# Designing a helical minibinder against the flagellar protein FliS

The target is FliS from Sporosarcina, a protein best known as the export chaperone of flagellin. The binder is a 76-residue minibinder.

Target sequence: MYIKRAIEVYQTTASTTTPTIDSIIQLLNEMSSLLSETQATTERVANPDVTEPLKKLQYVLFELMGVVDQRSEEGKRLVLQYVVINQSLLTVQLHKYYELLPEIREQLDQLAEAWSEARQNQRRERFTTNSL

Starting binder sequence: NNVINETIELKKKIEALLDIEDDPDKIAEYKRLIGLLDSLIIAAKASDDSPELRAELVRIGRGFLKDLEEILARVQ

This is the structural model for those sequences.
Amino acid sequence: MYIKRAIEVYQTTASTTTPTIDSIIQLLNEMSSLLSETQATTERVANPDVTEPLKKLQYVLFELMGVVDQRSEEGKRLVLQYVVINQSLLTVQLHKYYELLPEIREQLDQLAEAWSEARQNQRRERFTTNSL
Amino acid sequence: NNVINETIELKKKIEALLDIEDDPDKIAEYKRLIGLLDSLIIAAKASDDSPELRAELVRIGRGFLKDLEEILARVQ
Repeated sequence: MYIKRAIEVYQTTASTTTPTIDSIIQLLNEMSSLLSETQATTERVANPDVTEPLKKLQYVLFELMGVVDQRSEEGKRLVLQYVVINQSLLTVQLHKYYELLPEIREQLDQLAEAWSEARQNQRRERFTTNSL
Repeated sequence: NNVINETIELKKKIEALLDIEDDPDKIAEYKRLIGLLDSLIIAAKASDDSPELRAELVRIGRGFLKDLEEILARVQ
């Protein structure tokens, strides 16, 4: 319930305002949790239908790519990580390689870590810019 | 570069299909495919000045385009 609602709130907010870095990190952790639930379903159900949760994750990733500063080295790596995750989600959808789900979860966790580093660098740059 | 040009060409093709489509399920799929292709174009711009990132993008992009073409064939 909470993960689905959080994704819905992010999608509405992204269409009207730019989300904060903290909310992006929380959303990525909730996406990782959604994949954990999806993985459990693939292990419990013989013919699972996971198409809709994976498509929802792809749409969230599209919105997240729109807020990345691609000029920084951190932003360039974030954009590439988004592409890797989207390709992996596509592979699961198209070829039913559910064994990829733990790897995608790890990539989402790495993406959340990368946003956390971008937040720390932004704080340092604000202090530096104000001093200079 | 060949991957980036193929991405742009596939995007143009799907945009043309989208322009004349009135089935809402197909419209949604075409928009999703365009979004995935746009993600590759964005990554291509981000990797312009990094040979390491460009090489990784080319490897990922070939598999990505193959899968996107397969999905497009299923939607049509």

Everything said here about structure or binding comes from computation, not from experiment; whether any of these designs really binds is unknown.

## The site and the starting contacts

The target offers a mostly helical surface. One end carries K55, Q58 and Y59. The middle is greasy, with F62, M65, L80, V83, V84 and L90, and N86 and Q87 add polar groups among them. K76 and R77 bring positive charge to one edge, while L94 and H95 lie towards another.

The binder meets this surface with two helices. On helix 2, E29 forms a salt bridge with target K55, and R32 lies over K55 and Y59 while hydrogen-bonding to Q58 and Q93. Further along, L36, S39, I42 and A46 follow the surface from F62 to V79. On helix 3, E52 pairs with R77, and L53, L57, I60, F64, L68 and I71 supply most of the greasy contact. D67 hydrogen-bonds to H95.

Each trial below changes the best design so far, and a change is carried forward only if the result is predicted to be better.

## Helix 2, from K55 to M65

Trial 1 is S39A, in the middle of binder helix 2. For this variant, we'd expect binding to be weaker than that of the best design so far, which stays unchanged. Serine 39 sits against target M65, and alanine does the same. Elsewhere, binder I71 gains contact with L94. The change removes a small polar group, but the contacts don't explain the loss.

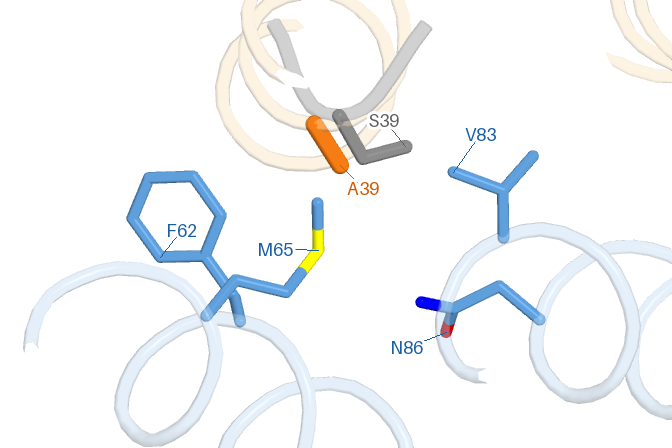
S39A on the binder, with the old side chain in gray, the new one in orange and target residues F62, M65, V83 and N86 in blue. Here and below, any dashes link polar atoms that lie close in one sampled model; the text counts only contacts that most of the models share.

Trial 2 is S39P, at the same position. Once it is adopted, the binder is predicted to bind the target much more loosely, so S39 stays. Proline touches both F62 and M65, one more residue than serine does. Yet R32 loses Y59, L36 loses N86 and A46 loses K76. Proline tends to disrupt a helix, which probably costs more than the local contact returns.

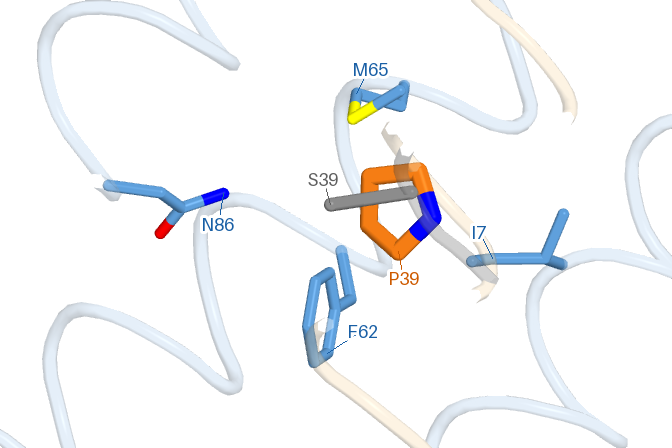
S39P, with the old binder laid onto the new pose and target residues I7, F62, M65 and N86 drawn.

Trial 3 joins R32D on helix 2 with L53Q on helix 3. As for R32D/L53Q, the binder is predicted to end up binding far worse, and neither change is kept. Arginine 32 sits close to the like charge of K55 but also reaches Y59, Q58 and Q93. Aspartate trades all that for a salt bridge with K55. Glutamine 53 touches L80 where leucine touched R77. The shorter acid's lost reach is a likely factor, though the pair can't be separated.

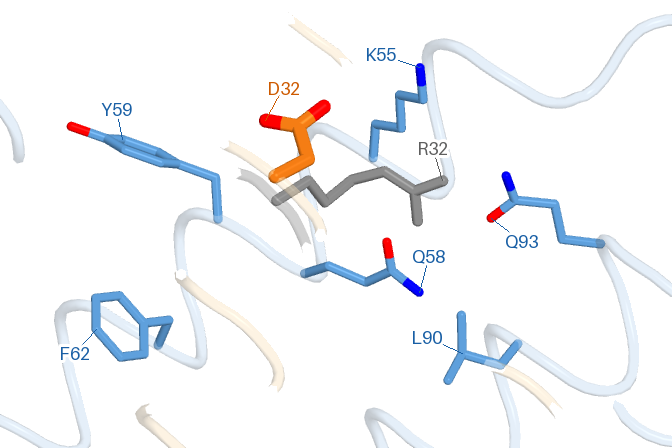
R32D on binder helix 2, with target residues K55, Q58, Y59, F62, L90 and Q93.

Trial 4 is S39G. Carrying it, the binder is expected to attach to the target less firmly, and the best design so far stands. Glycine only grazes F62, M65 and V83. R32 also loses its contact with Y59, and L36 loses F62, while I71 gains L94. Glycine has no side chain and makes helices more flexible, which may be why the neighbors shift.

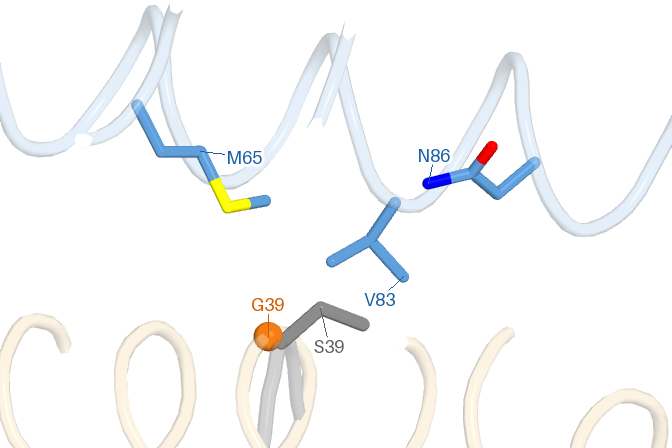
S39G on the binder, beside target residues M65, V83 and N86.

## Helix 3, along the greasy stretch from K76 to L90

Trial 5 joins I60V and F64M, one helical turn apart on helix 3. The predicted interface for I60V/F64M is likely better than that of the best design so far, and both changes are carried forward. Isoleucine 60 touches L80, V84 and Q87; valine touches V83, V84 and Q87. Phenylalanine 64 lies against V83, N86, Q87 and L90. Methionine keeps all but V83, and its backbone hydrogen-bonds to Q87. Slimmer, still greasy side chains may suit this crowded stretch, but the trial doesn't show which change matters.

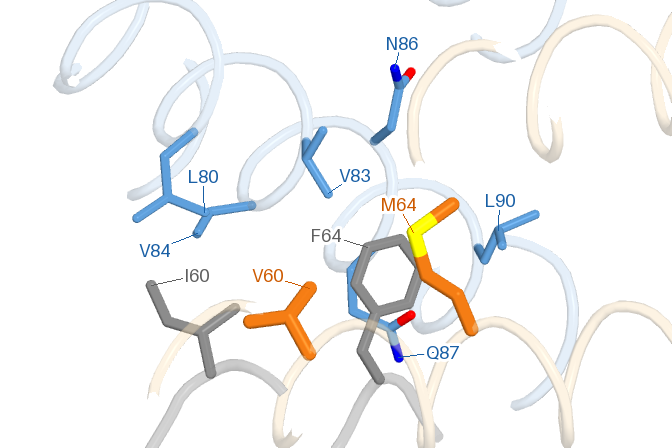
I60V and F64M on binder helix 3, with target residues L80, V83, V84, N86, Q87 and L90.

Trial 6 is L68I, also on helix 3. Swapped into the best design so far, this change is predicted to boost binding, and I68 is carried forward. Leucine 68 rests on L90, whereas isoleucine only brushes it. L36 also loses Q58, and M64 loses L90. The side chain stays greasy and equal in size, and with fewer contacts on the list, the contacts don't explain the gain.

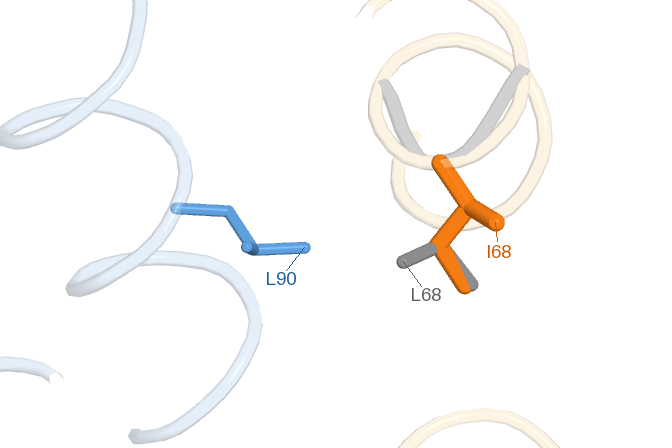
L68I on the binder, next to target residue L90.

Trial 7 joins L53I and M64D, both on helix 3. For L53I/M64D, we'd expect binding to be weaker than that of the best design so far, so L53 and M64 stay. Isoleucine 53 keeps leucine's contacts with K76 and L80. Methionine 64 touches V83, N86 and Q87, but aspartate keeps only Q87, and A46 loses V79. A charged acid is probably a poor replacement for a greasy side chain here, although the two changes are tested only together.

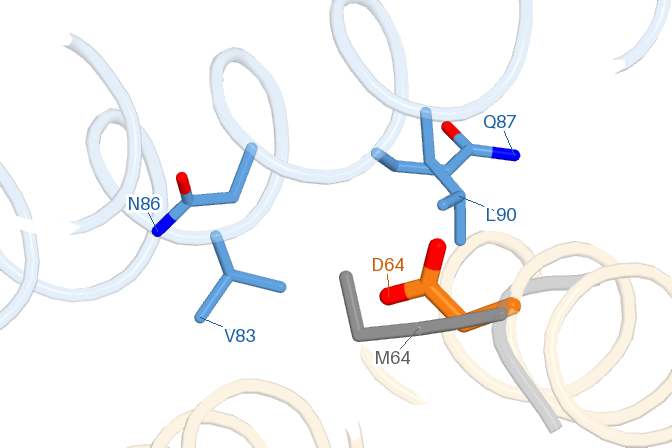
M64D on the binder, among target residues V83, N86, Q87 and L90.

Trial 8 joins L57E with R74H, near the far end of helix 3. Once both are adopted, the binder is predicted to bind the target about as before, and the best design so far is retained. Residue 57 touches L80 as leucine and still does as glutamate. Arginine 74 only skims L94, and histidine has no lasting contact. Position 57 may tolerate a polar side chain because its contact is limited to L80, though an opposite effect from R74H can't be excluded.

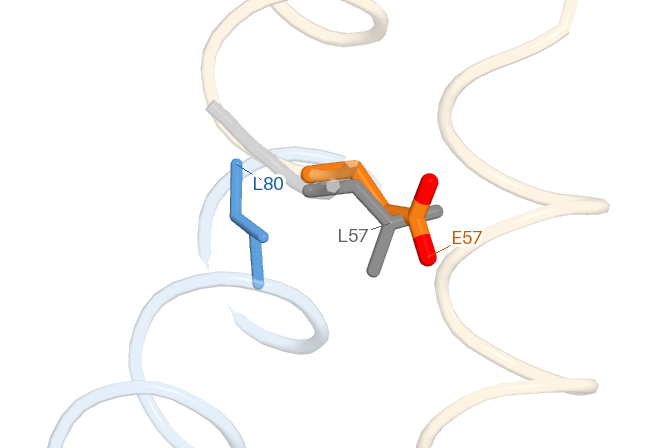
L57E on binder helix 3, facing target residue L80.

Trial 9 joins A28F, near the start of helix 2, with L53F on helix 3. As for A28F/L53F, the binder is predicted to end up binding worse, and neither change is kept. Phenylalanine 28 makes fuller contact with Y59 than alanine does. Phenylalanine 53 touches R77 and L80, where leucine touches K76 and L80, and A46 loses V79. Bulk at position 53 may crowd this edge, but the pair leaves the cause open.

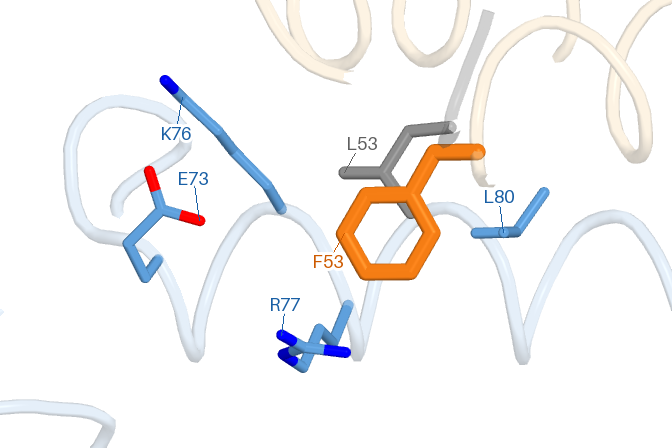
L53F on the binder, with target residues E73, K76, R77 and L80.

## Helix 2 again, at F62, L90 and the K55 end

Trial 10 is L36M, in the middle of helix 2. Carrying it, the binder is expected to attach to the target less firmly, so L36 stays. Leucine touches F62, N86 and L90, and methionine touches the same three. The contacts don't explain the loss; methionine's greater flexibility may contribute.

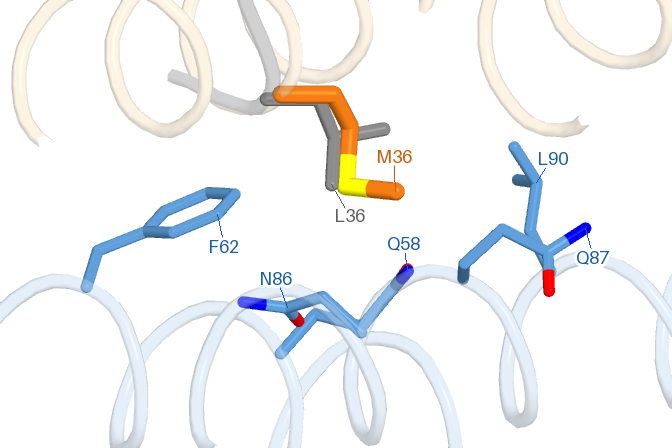
L36M on the binder, with target residues Q58, F62, N86, Q87 and L90.

Trial 11 joins R32E with R74T. The predicted interface for R32E/R74T is likely far worse than that of the best design so far, which is left as it is. Glutamate 32 forms a salt bridge with K55 but gives up Y59, Q58 and Q93. L36 loses F62, and M64 loses V83. Threonine 74 replaces a faint touch on L94 with none. As in the earlier R32D pair, the attraction to K55 apparently doesn't repay the lost contacts.

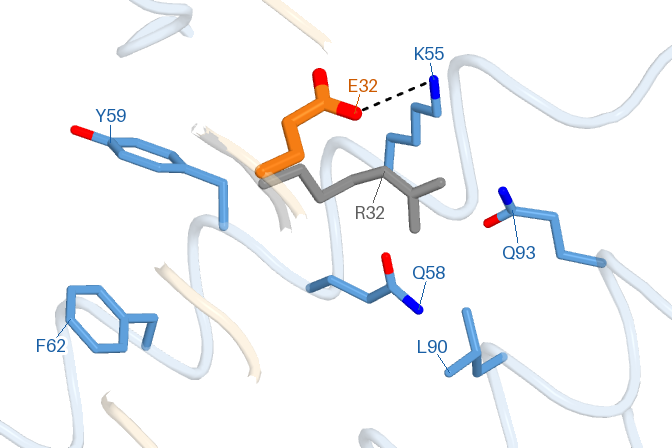
R32E on binder helix 2, with target residues K55, Q58, Y59, F62, L90 and Q93.

Trial 12 is L36I. Swapped into the best design so far, this change is predicted to impair binding, and L36 stays again. Isoleucine keeps F62 and L90 but loses N86. M64 gains L90, while L53 loses L80. Isoleucine is as greasy as leucine but branches closer to the backbone, so shape probably matters here as well as greasiness.

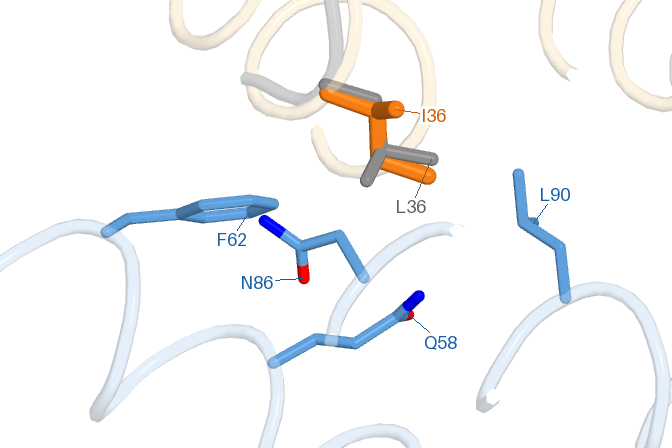
L36I on the binder, with target residues Q58, F62, N86 and L90.

Trial 13 is R32A, a change made alone. For this variant, we'd expect binding to be far weaker than that of the best design so far, and R32 remains. Alanine has no lasting contact with the target, so everything arginine makes with K55, Y59, Q58 and Q93 disappears. Elsewhere, L36 loses F62 and A46 loses V79, while M64 exchanges V83 for L90. A small side chain is probably too short to cover this end of the site.

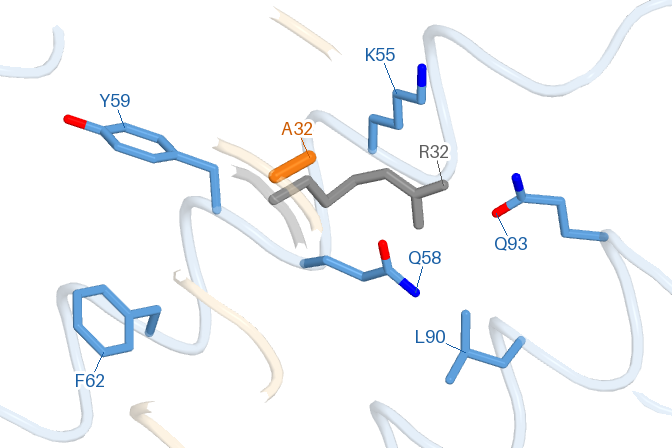
R32A on the binder, with target residues K55, Q58, Y59, F62, L90 and Q93.

Trial 14 joins L36R with K45E, both on helix 2. Once both are adopted, the binder is predicted to bind the target much more loosely, and neither is kept. Arginine 36 touches Q58 and L90, and hydrogen-bonds to the backbone of N86 and to Q93. It loses F62, however, and R32 loses Y59 and both its hydrogen bonds. Residue 45 has no lasting contact before or after. Charge at a greasy position is the likelier problem, though K45E isn't tested alone.

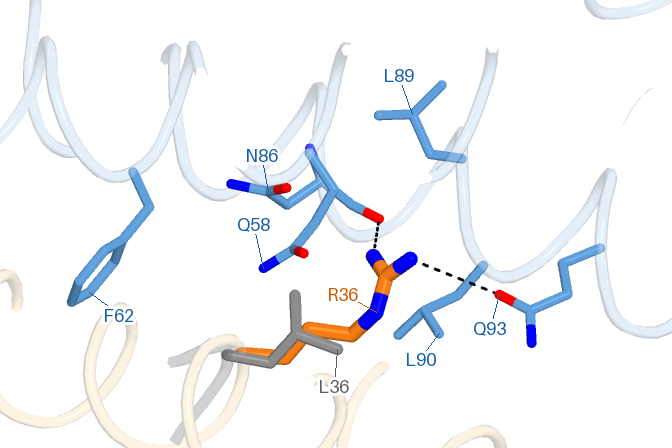
L36R on the binder, with target residues Q58, F62, N86, L89, L90 and Q93.

Trial 15 is R32Y. As for this change, the binder is predicted to end up binding better, and Y32 is carried forward. Tyrosine lies against K55, Q58 and Y59 and keeps a hydrogen bond to Q58, though the one to Q93 goes. L36 loses N86, and M64 loses V83. An uncharged aromatic ring avoids arginine's like charge near K55 while still covering Y59, which may be why it suits this spot.

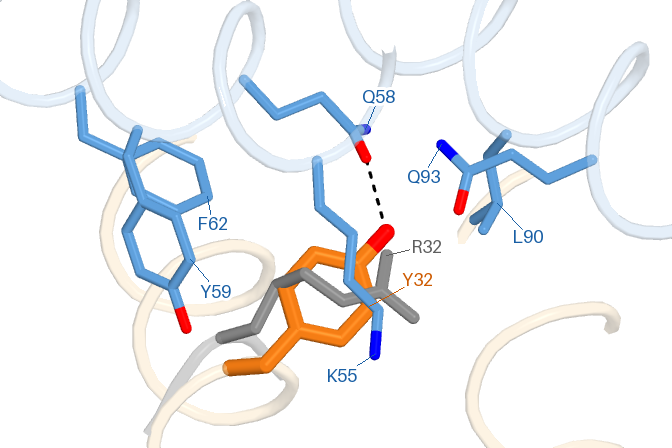
R32Y on the binder, with target residues K55, Q58, Y59, F62, L90 and Q93.

## The outer contacts at L94, K55 and K76

Trial 16 joins I20K on helix 1 with I71A on helix 3. Carrying I20K/I71A, the binder is expected to attach to the target with equal firmness, so the best design so far holds. Residue 20 has no lasting contact either way, and residue 71 touches L94 in both forms. L36 gains N86, and D67 gains hydrogen bonds to Q87 and T91. Alanine is smaller but still greasy, which may be enough at this edge.

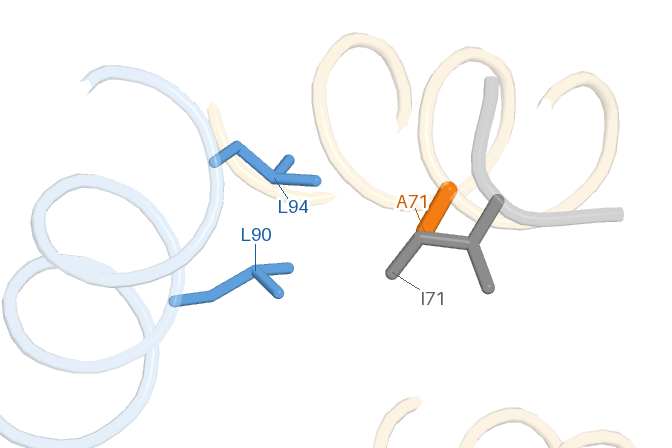
I71A on binder helix 3, with target residues L90 and L94.

Trial 17 is E29D, near the start of helix 2. The predicted interface for E29D is likely equal to that of the best design so far, and E29 stays. Both acids form the salt bridge with K55, so the negative charge probably matters more than the side chain's length.

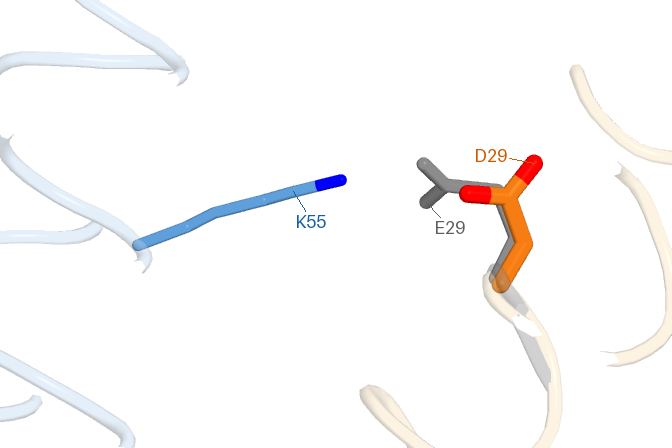
E29D on the binder, opposite target residue K55.

Trial 18 is A46E, towards the end of helix 2. Swapped into the best design so far, this change is predicted to impair binding, and A46 stays. Alanine rests against Q70, K76 and V79. Glutamate only grazes Q70 and K76, and L53 loses L80. Opposite charge near K76 yields no salt bridge here, and the larger, charged side chain probably fits less well than alanine.

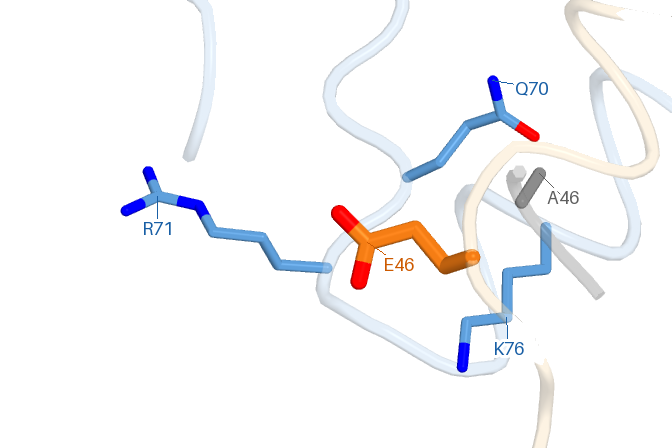
A46E, with the old binder laid onto the new pose and target residues Q70, R71 and K76 drawn.

## The final design

The overall best is the design from trial 15. It differs from the start by R32Y, I60V, F64M and L68I, and is predicted to bind far better than the starting design.

Final binder sequence: NNVINETIELKKKIEALLDIEDDPDKIAEYKYLIGLLDSLIIAAKASDDSPELRAELVRVGRGMLKDIEEILARVQ

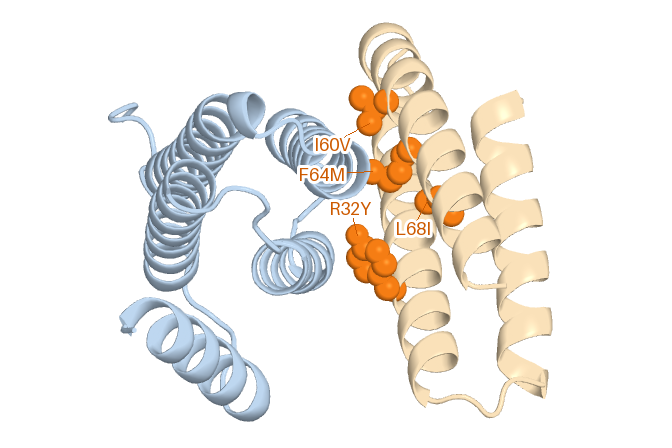
The whole final complex, with the target in pale blue, the binder in pale orange and the side chains that differ from the start as orange spheres.

## What this target wants from a binder

At the K55 end, the predictions favor a broad, uncharged aromatic at binder position 32. Tyrosine does better than arginine, and alanine does far worse. Both acids also fare far worse, each alongside a second change, despite pairing with K55. The acid that pays off belongs at position 29, where glutamate and aspartate look equivalent.

In the middle, position 36 favors leucine. Methionine and isoleucine each lose ground alone, and arginine fares far worse in a pair. Position 39 favors serine over alanine and glycine, and proline is the one to avoid most. Position 46 favors small alanine over glutamate.

On helix 3, valine 60 and methionine 64 are favored as a pair, with their separate shares unknown, and isoleucine is favored at 68. Aspartate at 64 is a doubtful choice, tested only with L53I. Leucine 53 is worth keeping, since glutamine, isoleucine and phenylalanine all appear in losing pairs, but none is tested alone. Positions 57 and 71 look more tolerant, again on paired evidence.

I42, E52, E56 and D67 also touch the target in the final model. No trial changes them, so the case for keeping them rests on their contacts alone. The broader lesson is to match the greasy middle with well-shaped greasy side chains, and not to trade wide contact for a single salt bridge.